The target is ribosome maturation factor RimM, from Actinomycetota.

Target sequence: MSSSSTDTAMSGSSAEPPTGARAFLEVGRIEKPHGVRGDVIVRLTTNRVERLAPGAVLHTPTGTLEVVASKSHHDRYLVTFAGVKGREGADELRGYSLWAPPLDDPDELWVHDLIGAEVVDAGGVHRGKVVEVLANPASDLLELDTGALVPVRFVTGVVARERVDVDVPDGLFELA

Starting minibinder sequence: MRYWEYLLDPEGRKLMKEIGEVQEKAFKTKDKEKRKKFIKKWNELAKKIREYKKKYRKKYYRKR

Folding the sequences together gives this model.
């Protein structure tokens, strides 16, 4: 078990990710465990403390974390995440970047509202289900279970987690 | 969701930059022949991205 400060400022997450995806913003980083109950020290990279409000859901390389509690801790925050138990559980999170969608954007398409939705083109043809949303500077890309990539700019309608209507240029759904 | 992990890898970042540039060109043109050319390039890049993601998953993660 290491009690020394860790090299949590590595350049592997917050400085390198492209900024083209408007769906997620980096909001902080988990620096180290705190105590023995599973709490962590988090450095925010935004001035919006509501990112750490109870109930907030933050994205990491391995999945999502829900905030149970947080409080100021010098120039950092002491955070309890749901399901993270003991120092070993907290240590597994060391160094992870935390990402969240923009706040107060009622028209923004949320990644997890798109996942699983059936994509239907302007002709009424079912083109597949959304399995992933890929960040891109020009327009985010819906990846379908067929392997097709559809820029979000062509989306004309959304029913969350059910249906995404698109109007795309001819040939966009032809993979070969 | 692991889409941004691909963007931390140089090969994935390059592929995403390339398909973004093609997207910009295809969006700005009204010339049907130029658009057809860019859509062909789009489909080629989509295939490369699919193959890259399969290689990346085998290297670091198991298929579900």
């Amino acid at each position: 078990m290491s009690s020394s400060s860790t090299d949590t400022a590595m350049s592997g997450s917050s400085a390198e990710p492209p900024t083209g995806a408007r769906a997620f913003l980096e909001v902080g980083r988990i620096e180290k465990p705190h105590g023995v109950r599973g709490d962590v020290i988090v450095r925010l990279t935004t001035n919006r403390v509501e990112r750490l409000a109870p109930g907030a859901v933050l994205h990491t390389p391995t999945g999502t974390l829900e905030v149970v509690a947080s409080k100021s801790h010098h120039d950092r925050y002491l955070v309890t995440f749901a399901g993270v138990k003991g120092r070993e559980g907290a240590d597994e999170l060391r160094g992870y970047s935390l990402w969240a969608p923009p706040l107060d954007d009622p028209d923004e398409l949320w990644v997890h509202d798109l996942i699983g939705a059936e994509v239907v083109d302007a002709g009424g043809v079912h083109r597949g289900k959304v399995v992933e949303v890929l960040a891109n500077p020009a327009s985010d890309l819906l990846e379908l279970d067929t392997g097709a990539l559809v820029p979000v700019r062509f989306v004309t309608g959304v029913v969350a987690r059910e249906r995404v209507d698109v109007d795309v240029p001819d040939g966009l759904f032809e993979l070969a | 969701m692991r889409y941004w992990e691909y963007l931390l890898d140089p090969e994935g970042r390059k592929l995403m930059k390339e398909i973004g540039e093609v997207q910009e060109k295809a969006f700005k043109t009204k010339d049907k022949e130029k658009r057809k050319k860019f859509i062909k390039k789009w489909n080629e890049l989509a295939k490369k991205i699919r193959e890259y993601k399969k290689k990346y998953r085998k290297k670091y993660y198991r298929k579900r």

All structures here are models, and every effect on binding is a computed estimate that no experiment has tested.

## Mutant 1

Q: Briefly, what is the expected effect of p.Arg2His, p.Ile39Asn and p.Lys53Tyr on binding?

A: It is expected to diminish greatly, so the starting binder remains the working design. The mutant cannot be placed reliably on the target. Before, binder Arg2 only grazes target Glu132, but Ile39 in helix 2 rests against the target's Pro169, Gly171 and Leu172, and Lys53 forms salt bridges with its Glu132 and Glu143. Losing a hydrophobic contact and a positive charge together is a plausible cause.

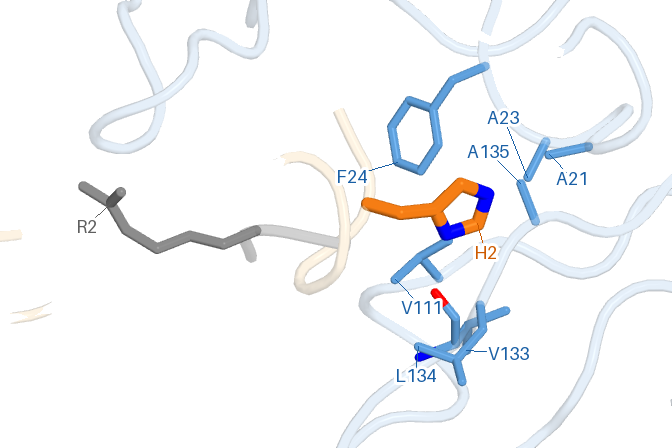
p.Arg2His overlaid on the earlier pose near target Val133, Leu134 and Ala135, with the old side chain gray, the new one orange and target residues blue. These views use one predicted model apiece and draw its polar contacts as dashes; the text goes by what most predictions agree on, which may be fewer bonds.

## Mutant 2

Q: Does p.Ile39Val reduce how well the binder holds onto the target?

A: No, the predicted hold becomes firmer, and this becomes the working design. Binder Val39 keeps target Gly171 and Leu172 but lets go of Pro169, which binder Arg35 now meets. Valine is still hydrophobic but one carbon shorter, and may fit this target loop more comfortably.

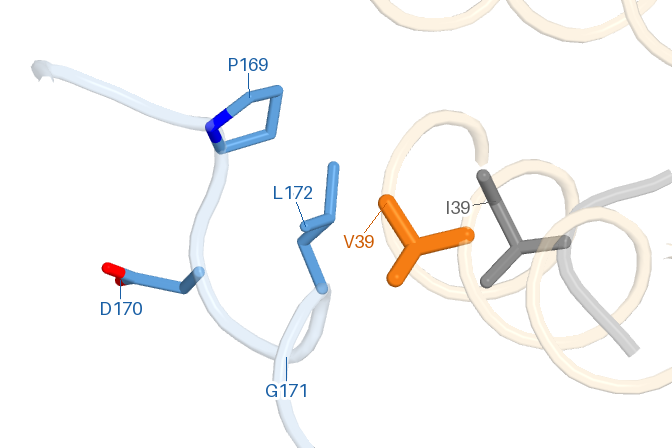
p.Ile39Val beside target Pro169, Gly171 and Leu172.

## Mutant 3

Q: Would p.Arg2Asn, p.Glu24Asp and p.Lys53Met help or hurt the interaction?

A: They are predicted to hurt badly and are dropped. No dependable pose emerges. In the working design, binder Glu24 in helix 1 pairs with target Arg153, which the shorter aspartate may not reach. Methionine resembles Lys53 in length but offers no charge to the target's glutamates. Positions 2 and 53 have again changed together, so neither can be singled out.

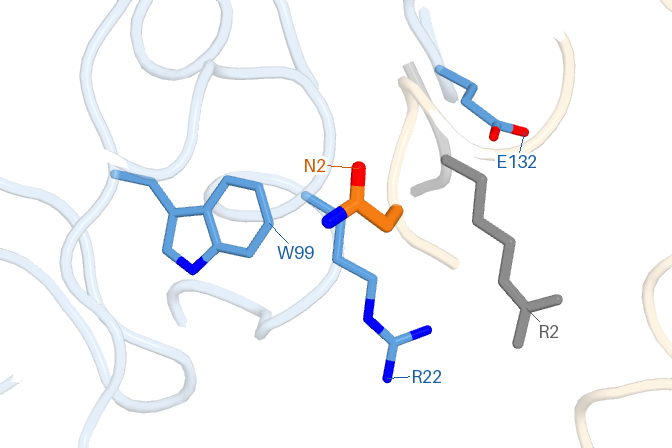
p.Arg2Asn overlaid on the earlier pose near target Arg22, Trp99 and Glu132.

## Mutant 4

Q: Is p.Asn43Val with p.Lys53Glu a gain, a loss or neutral for binding?

A: A large predicted loss, again without a trustworthy pose, and neither mutation is kept. Binder Asn43 hydrogen-bonds to the backbone of target Gly171 and Glu174, which a valine side chain cannot do. Glu53 would bring a negative charge toward target Glu132 and Glu143, probably turning attraction into repulsion.

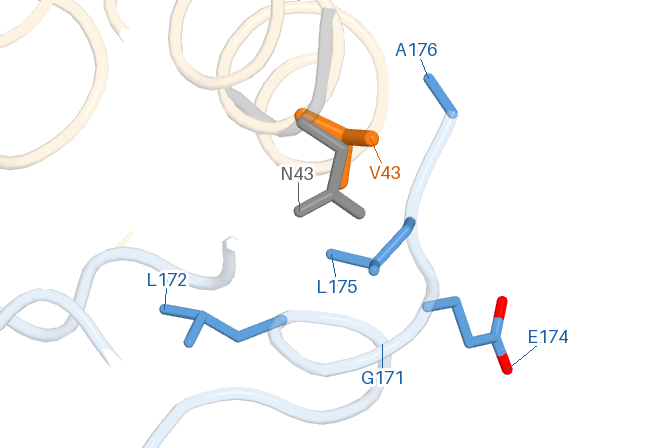
p.Asn43Val overlaid on the earlier pose near target Gly171, Leu172 and Glu174.

## Mutant 5

Q: Should we expect p.Ala26Leu and p.Lys37Glu to boost binding?

A: Yes, a large boost is predicted, and both enter the working design. Binder Ala26 has no lasting contact, whereas leucine reaches from helix 1 to target Pro169. Position 37 has none with either side chain. The binder shifts: its Gln23 gains target Asn136 and Ser139, while its Trp4 leaves target Phe24 and Trp99. The new hydrophobic contact is the likelier explanation, though the charge reversal may contribute.

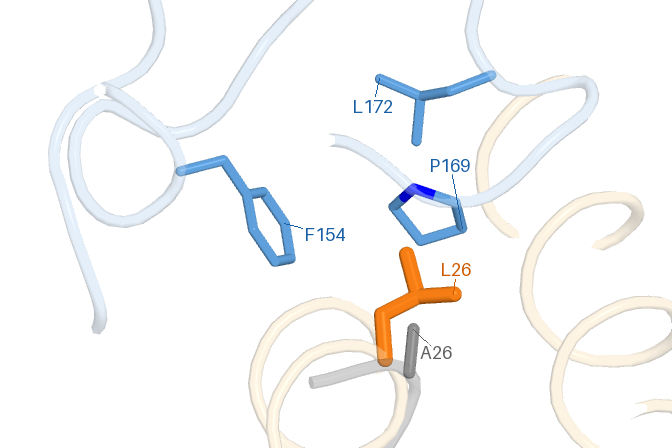
p.Ala26Leu near target Phe154, Pro169 and Leu172, with the old binder overlaid on the new pose.

## Mutant 6

Q: Is binding enhanced by p.Glu24Leu and p.Arg35Leu?

A: No, predicted binding is essentially unaltered, and the working design stands. Binder Leu24 still touches target Ala138 but cannot pair with Arg153, and Leu35 meets target Pro169 as arginine did. In the shifted pose, binder Phe27 gains target Ser139 and Pro151, while binder Tyr6, Leu26 and Ile49 lose contacts. The salt bridge at position 24 looks dispensable.

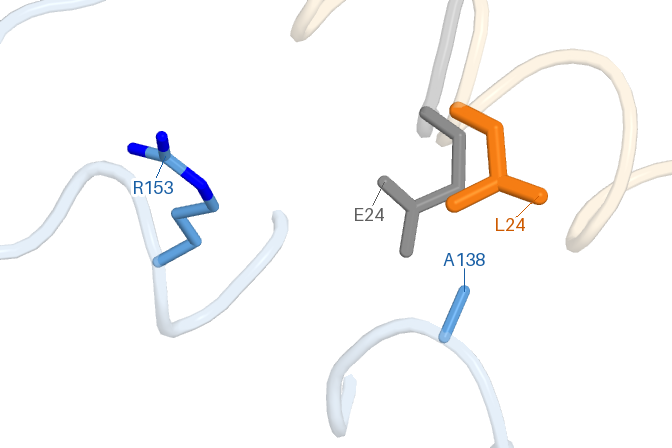
p.Glu24Leu beside target Ala138 and Arg153.

## Mutant 7

Q: In short, what should p.Met1Gln and p.Gly20Ala do to binding?

A: They are expected to have no real effect and are not retained. The binder's first residue trades a glancing contact with target Val111 for one with Glu132. In helix 1, Gly20 only skims target Asn136 and Ala138, while alanine's methyl group reaches Pro137. The pose moves and binder Arg2 and Gln23 add contacts, without apparent benefit.

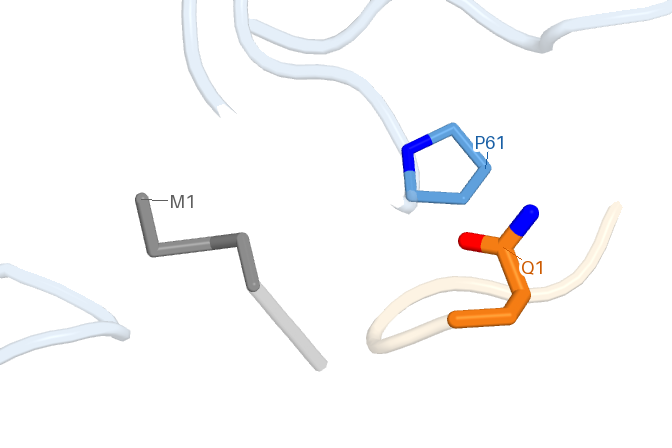
p.Met1Gln near target Pro61, with the old binder overlaid on the new pose.

## Mutant 8

Q: Do p.Leu7Phe, p.Gly20Ser and p.Gln23Met loosen the binder's hold?

A: Yes, the modelled hold is reduced, so the working design is unchanged. Binder position 7 has no stable contact either way, and Ser20 merely brushes the target. Met23 gives up glutamine's hydrogen bonds to target Asn136 and Ser139 but gains Leu141. The binder also shifts, separating its Leu26 from target Pro169. That separation may matter, but no single mutation can be blamed.

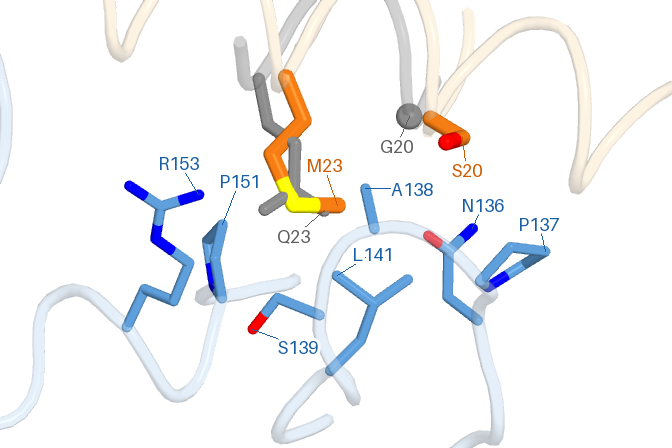
p.Gln23Met and p.Gly20Ser near target Asn136, Ser139 and Leu141.

## Mutant 9

Q: Would p.Tyr6Pro and p.Trp42Phe help or hurt?

A: Neither, really, according to the prediction, and they are left behind. Proline removes binder Tyr6's contact with target Leu134. In helix 2, Phe42 covers target Leu141, Leu149, Pro151 and Leu172 as tryptophan did, but lacks the ring NH that bonded to the Leu149 backbone. Contacts elsewhere come and go as the pose shifts. A smaller ring seems adequate here.

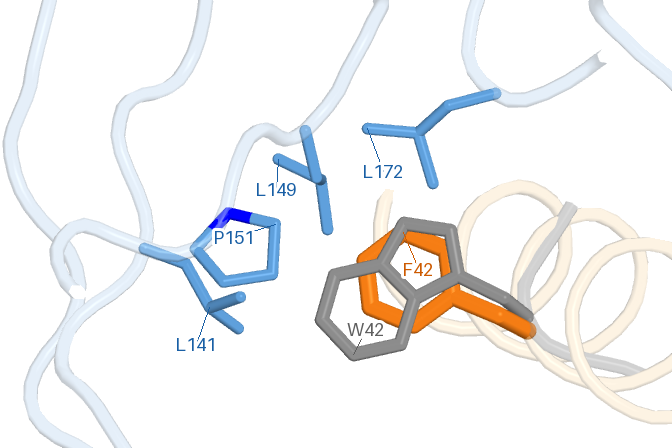
p.Trp42Phe against target Leu141, Leu149, Pro151 and Leu172, with the old binder overlaid on the new pose.

## Mutant 10

Q: How should we label p.Gln23Met, p.Trp42His and p.Arg50Ile: gain, loss or neutral?

A: A predicted gain, and all three join the working design. Binder Met23 replaces glutamine's hydrogen bonds with close contact along target Asn136, Ala138, Ser139, Leu141 and Pro151. His42 keeps the bond to the target's Leu149 backbone and stays against Pro151 and Leu172, but leaves Leu141. Ile50 loses arginine's bond to the backbone of target Gly147 and adds contact with Glu143.

The binder shifts, its Leu26 gaining target Phe154 and its Glu24 losing Arg153. Since Met23 also appears in mutant 8, its value may depend on its neighbors: perhaps the smaller ring at 42 leaves it room beside target Leu141.

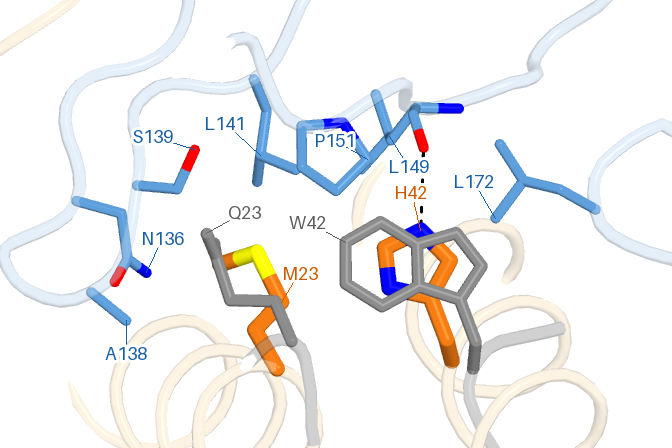
p.Gln23Met and p.Trp42His near target Asn136, Leu141, Leu149 and Pro151.

## Mutant 11

Q: Is a boost likely from p.Leu26Tyr, p.Phe27Glu and p.Val39His?

A: No, expect a steep decline, so none is kept. In a shifted pose, binder Tyr26 retains leucine's partners, target Phe154 and Pro169. Glu27 forms a salt bridge with target Arg153 but abandons Ser139, Pro151 and Phe154. His39 bonds to the backbone of target Asp170 but loses Leu172. The new polar contacts probably fail to repay the lost hydrophobic cover.

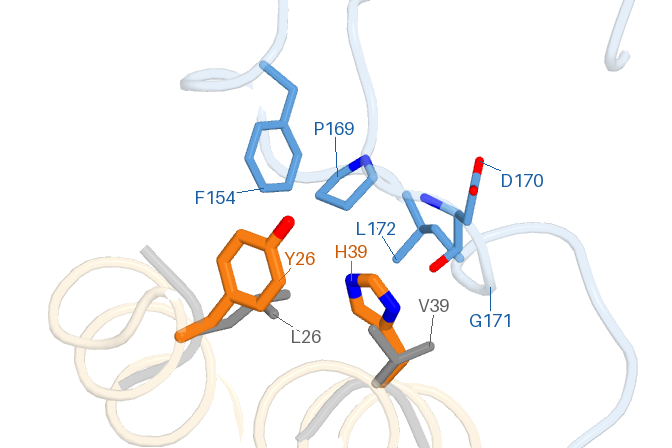
p.Val39His and p.Leu26Tyr near target Phe154, Pro169 and Asp170, with the old binder overlaid on the new pose.

## Mutant 12

Q: Do p.Trp4Thr, p.Asp31Ser and p.Arg35Glu enhance binding?

A: Yes, predicted binding is enhanced, and this becomes the working design. Binder Trp4 has no lasting contact by now, and threonine just grazes target Ala135. Position 31, between the helices, stays off the target. Glu35 rests on target Pro169, which arginine was only skimming. Binder Arg2 gains target Val111, Ala135 and a salt bridge with Asp140, though binder Tyr3 and Asn43 lose some contact. Removing an idle tryptophan may let the N-terminal loop settle, but the credit cannot be divided.

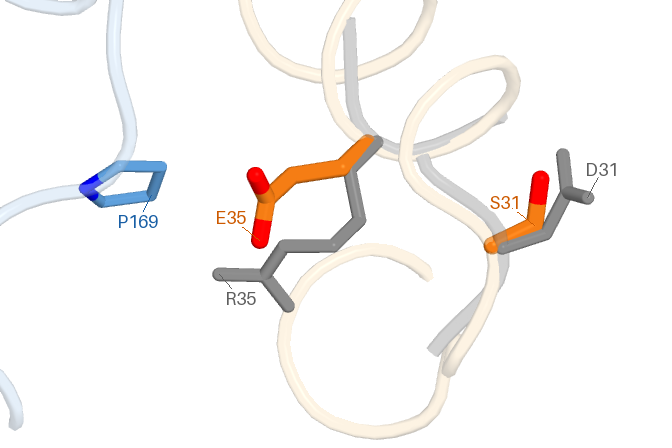
p.Arg35Glu and p.Asp31Ser with target Pro169, the old binder overlaid on the new pose.

## Mutant 13

Q: What is the expected effect of p.Met23Lys, p.Glu24Leu and p.Ile49Tyr?

A: Binding is expected to diminish sharply, and the working design stays. Binder Lys23 adds hydrogen bonds to target Asn136, Pro137 and Ser139, but brings a charge beside hydrophobic Leu141 and Pro151. Leu24 keeps target Ala138 and was tolerated in mutant 6. Tyr49 touches target Leu134 as well as Leu149, while binder Tyr6, Met16 and Ile19 lose contacts. Burying a charge or crowding the interface with tyrosine could be responsible.

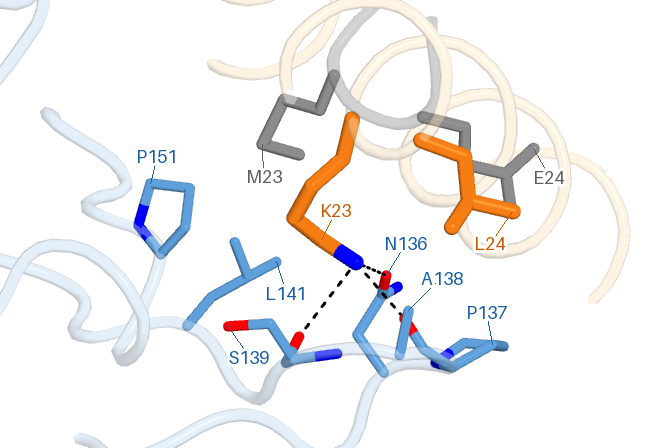
p.Met23Lys and p.Glu24Leu near target Asn136, Ala138, Leu141 and Pro151.

## Mutant 14

Q: Does p.Lys48Gln weaken the hold on the target?

A: No, the predicted hold is about the same, and the mutation is not adopted. Neither side chain at this helix 2 position engages the target, which probably explains the indifference. A new salt bridge between binder Arg2 and target Asp107 brings no evident advantage.

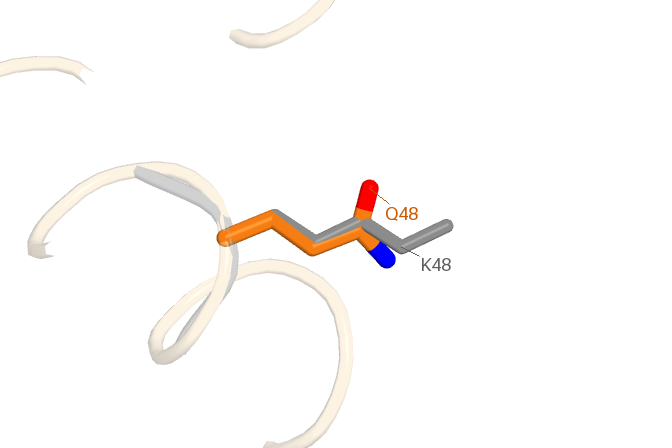
p.Lys48Gln with the old binder overlaid on the new pose and no target residue close enough to draw.

## Mutant 15

Q: Would p.Gly20Val, p.Ala46Ser and p.Lys53Arg help or hurt the interaction?

A: In the model they hurt considerably, and all are discarded. Binder Val20 presses on target Ala138, where glycine hardly touched, and Ser46 puts a hydroxyl beside hydrophobic target Leu149. Arg53 keeps the salt bridge with target Glu143 and touches Leu134, but loses Glu132. As the pose shifts, binder Tyr3 loses its backbone hydrogen bond with target Val133. Positive charge alone may not suffice at 53, although either other mutation could explain the loss.

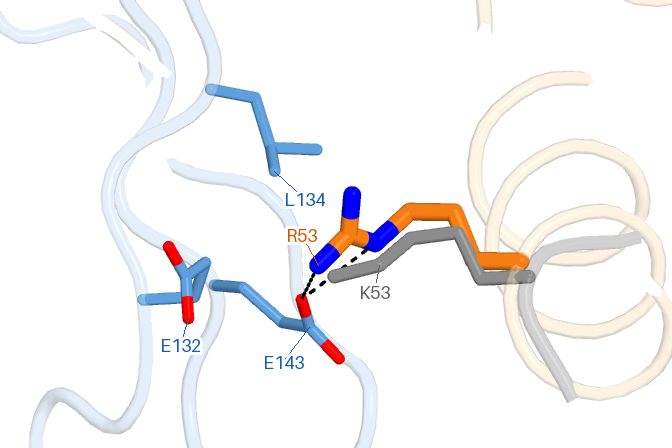
p.Lys53Arg among target Glu132, Leu134 and Glu143.

## Mutant 16

Q: Gain, loss or neutral: where do p.Val39Phe and p.His42Gly fall?

A: They give a large predicted loss and are not carried forward. Binder Phe39 keeps valine's partners and adds target Leu175, but Gly42 loses everything histidine held at target Leu149, Pro151 and Leu172. The binder shifts, its Arg2 losing target Asp140 and its Tyr3 the bond to Val133. Removing the ring probably leaves a cavity, and glycine may also destabilize helix 2.

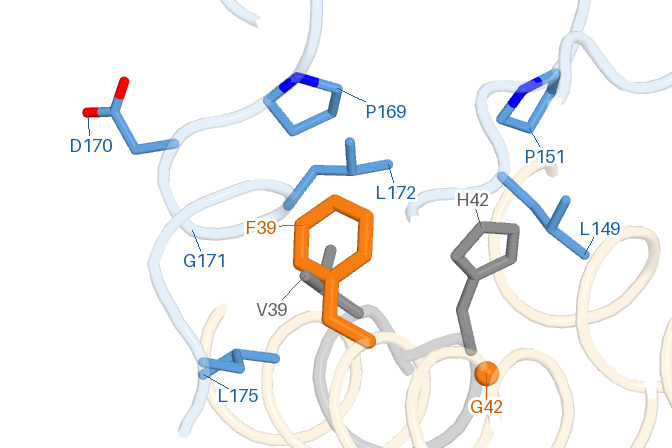
p.Val39Phe and p.His42Gly near target Leu149, Pro151, Leu172 and Leu175.

## Mutant 17

Q: Should we expect p.Glu18Gln and p.Gly20Ser to boost binding?

A: No, expect little change, so the working design stands. Binder position 18 has no stable contact before or after. Ser20 makes a hydrogen bond to target Asn136 that glycine lacks, but binder Met16, Met23 and Glu24 lose contact with that same target loop, perhaps cancelling the benefit.

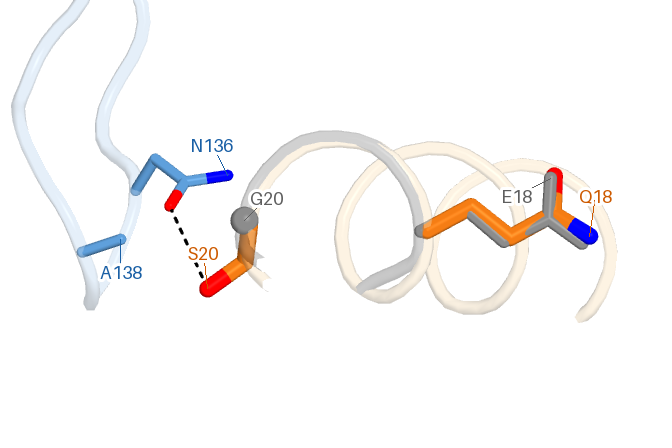
p.Gly20Ser and p.Glu18Gln with target Asn136 and Ala138, the old binder overlaid on the new pose.

## What the target asks of a binder

The best design overall is mutant 12, which accumulates the mutations of mutants 2, 5, 10 and 12. Its interface is modelled with confidence, and it is predicted to bind far better than the starting binder.

Final sequence: MRYTEYLLDPEGRKLMKEIGEVMEKLFKTKSKEKEKEFVKKHNELAKKIIEYKKKYRKKYYRKR

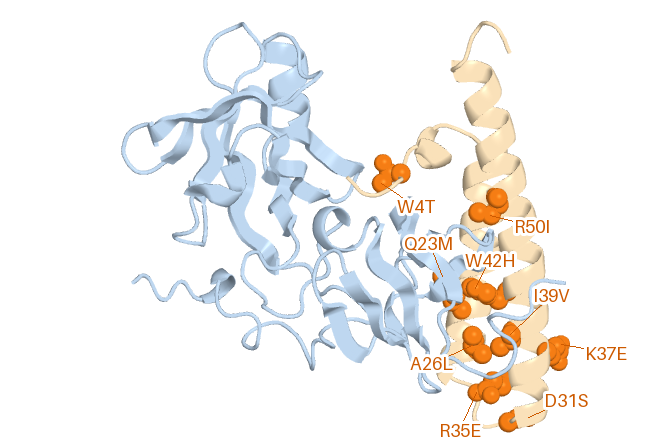
The whole final complex, with the target pale blue, the binder pale orange and side chains that differ from the start as orange spheres.

The predictions favor hydrophobic cover over the target's Leu141, Leu149, Pro151, Phe154, Pro169 and Leu172. Binder Ile19, Met23, Leu26 and Phe27 supply it from helix 1, and Val39, Ala46 and Ile49 from helix 2. Position 39 does best with a compact hydrophobic side chain, the only improvement traced to a single mutation. Position 42 appears to need a ring, with histidine, alongside Met23 and Ile50, the favored choice.

Around this core, the models favor Lys53 between target Glu132 and Glu143, Asn43 bonding to the backbone of the target's Gly171 loop, and an N-terminal loop whose Arg2 reaches target Asp140 while Tyr3 pairs with the backbone of Val133. Position 20 tolerates small residues, and positions 18, 24 and 48 seem permissive.

Although these warnings come from combined mutations, the predictions argue against replacing Lys53, putting charges at 23 or 27, using polar or bulky residues at 39, or emptying position 42. An extra hydrogen bond or salt bridge seems a poor trade for hydrophobic fit.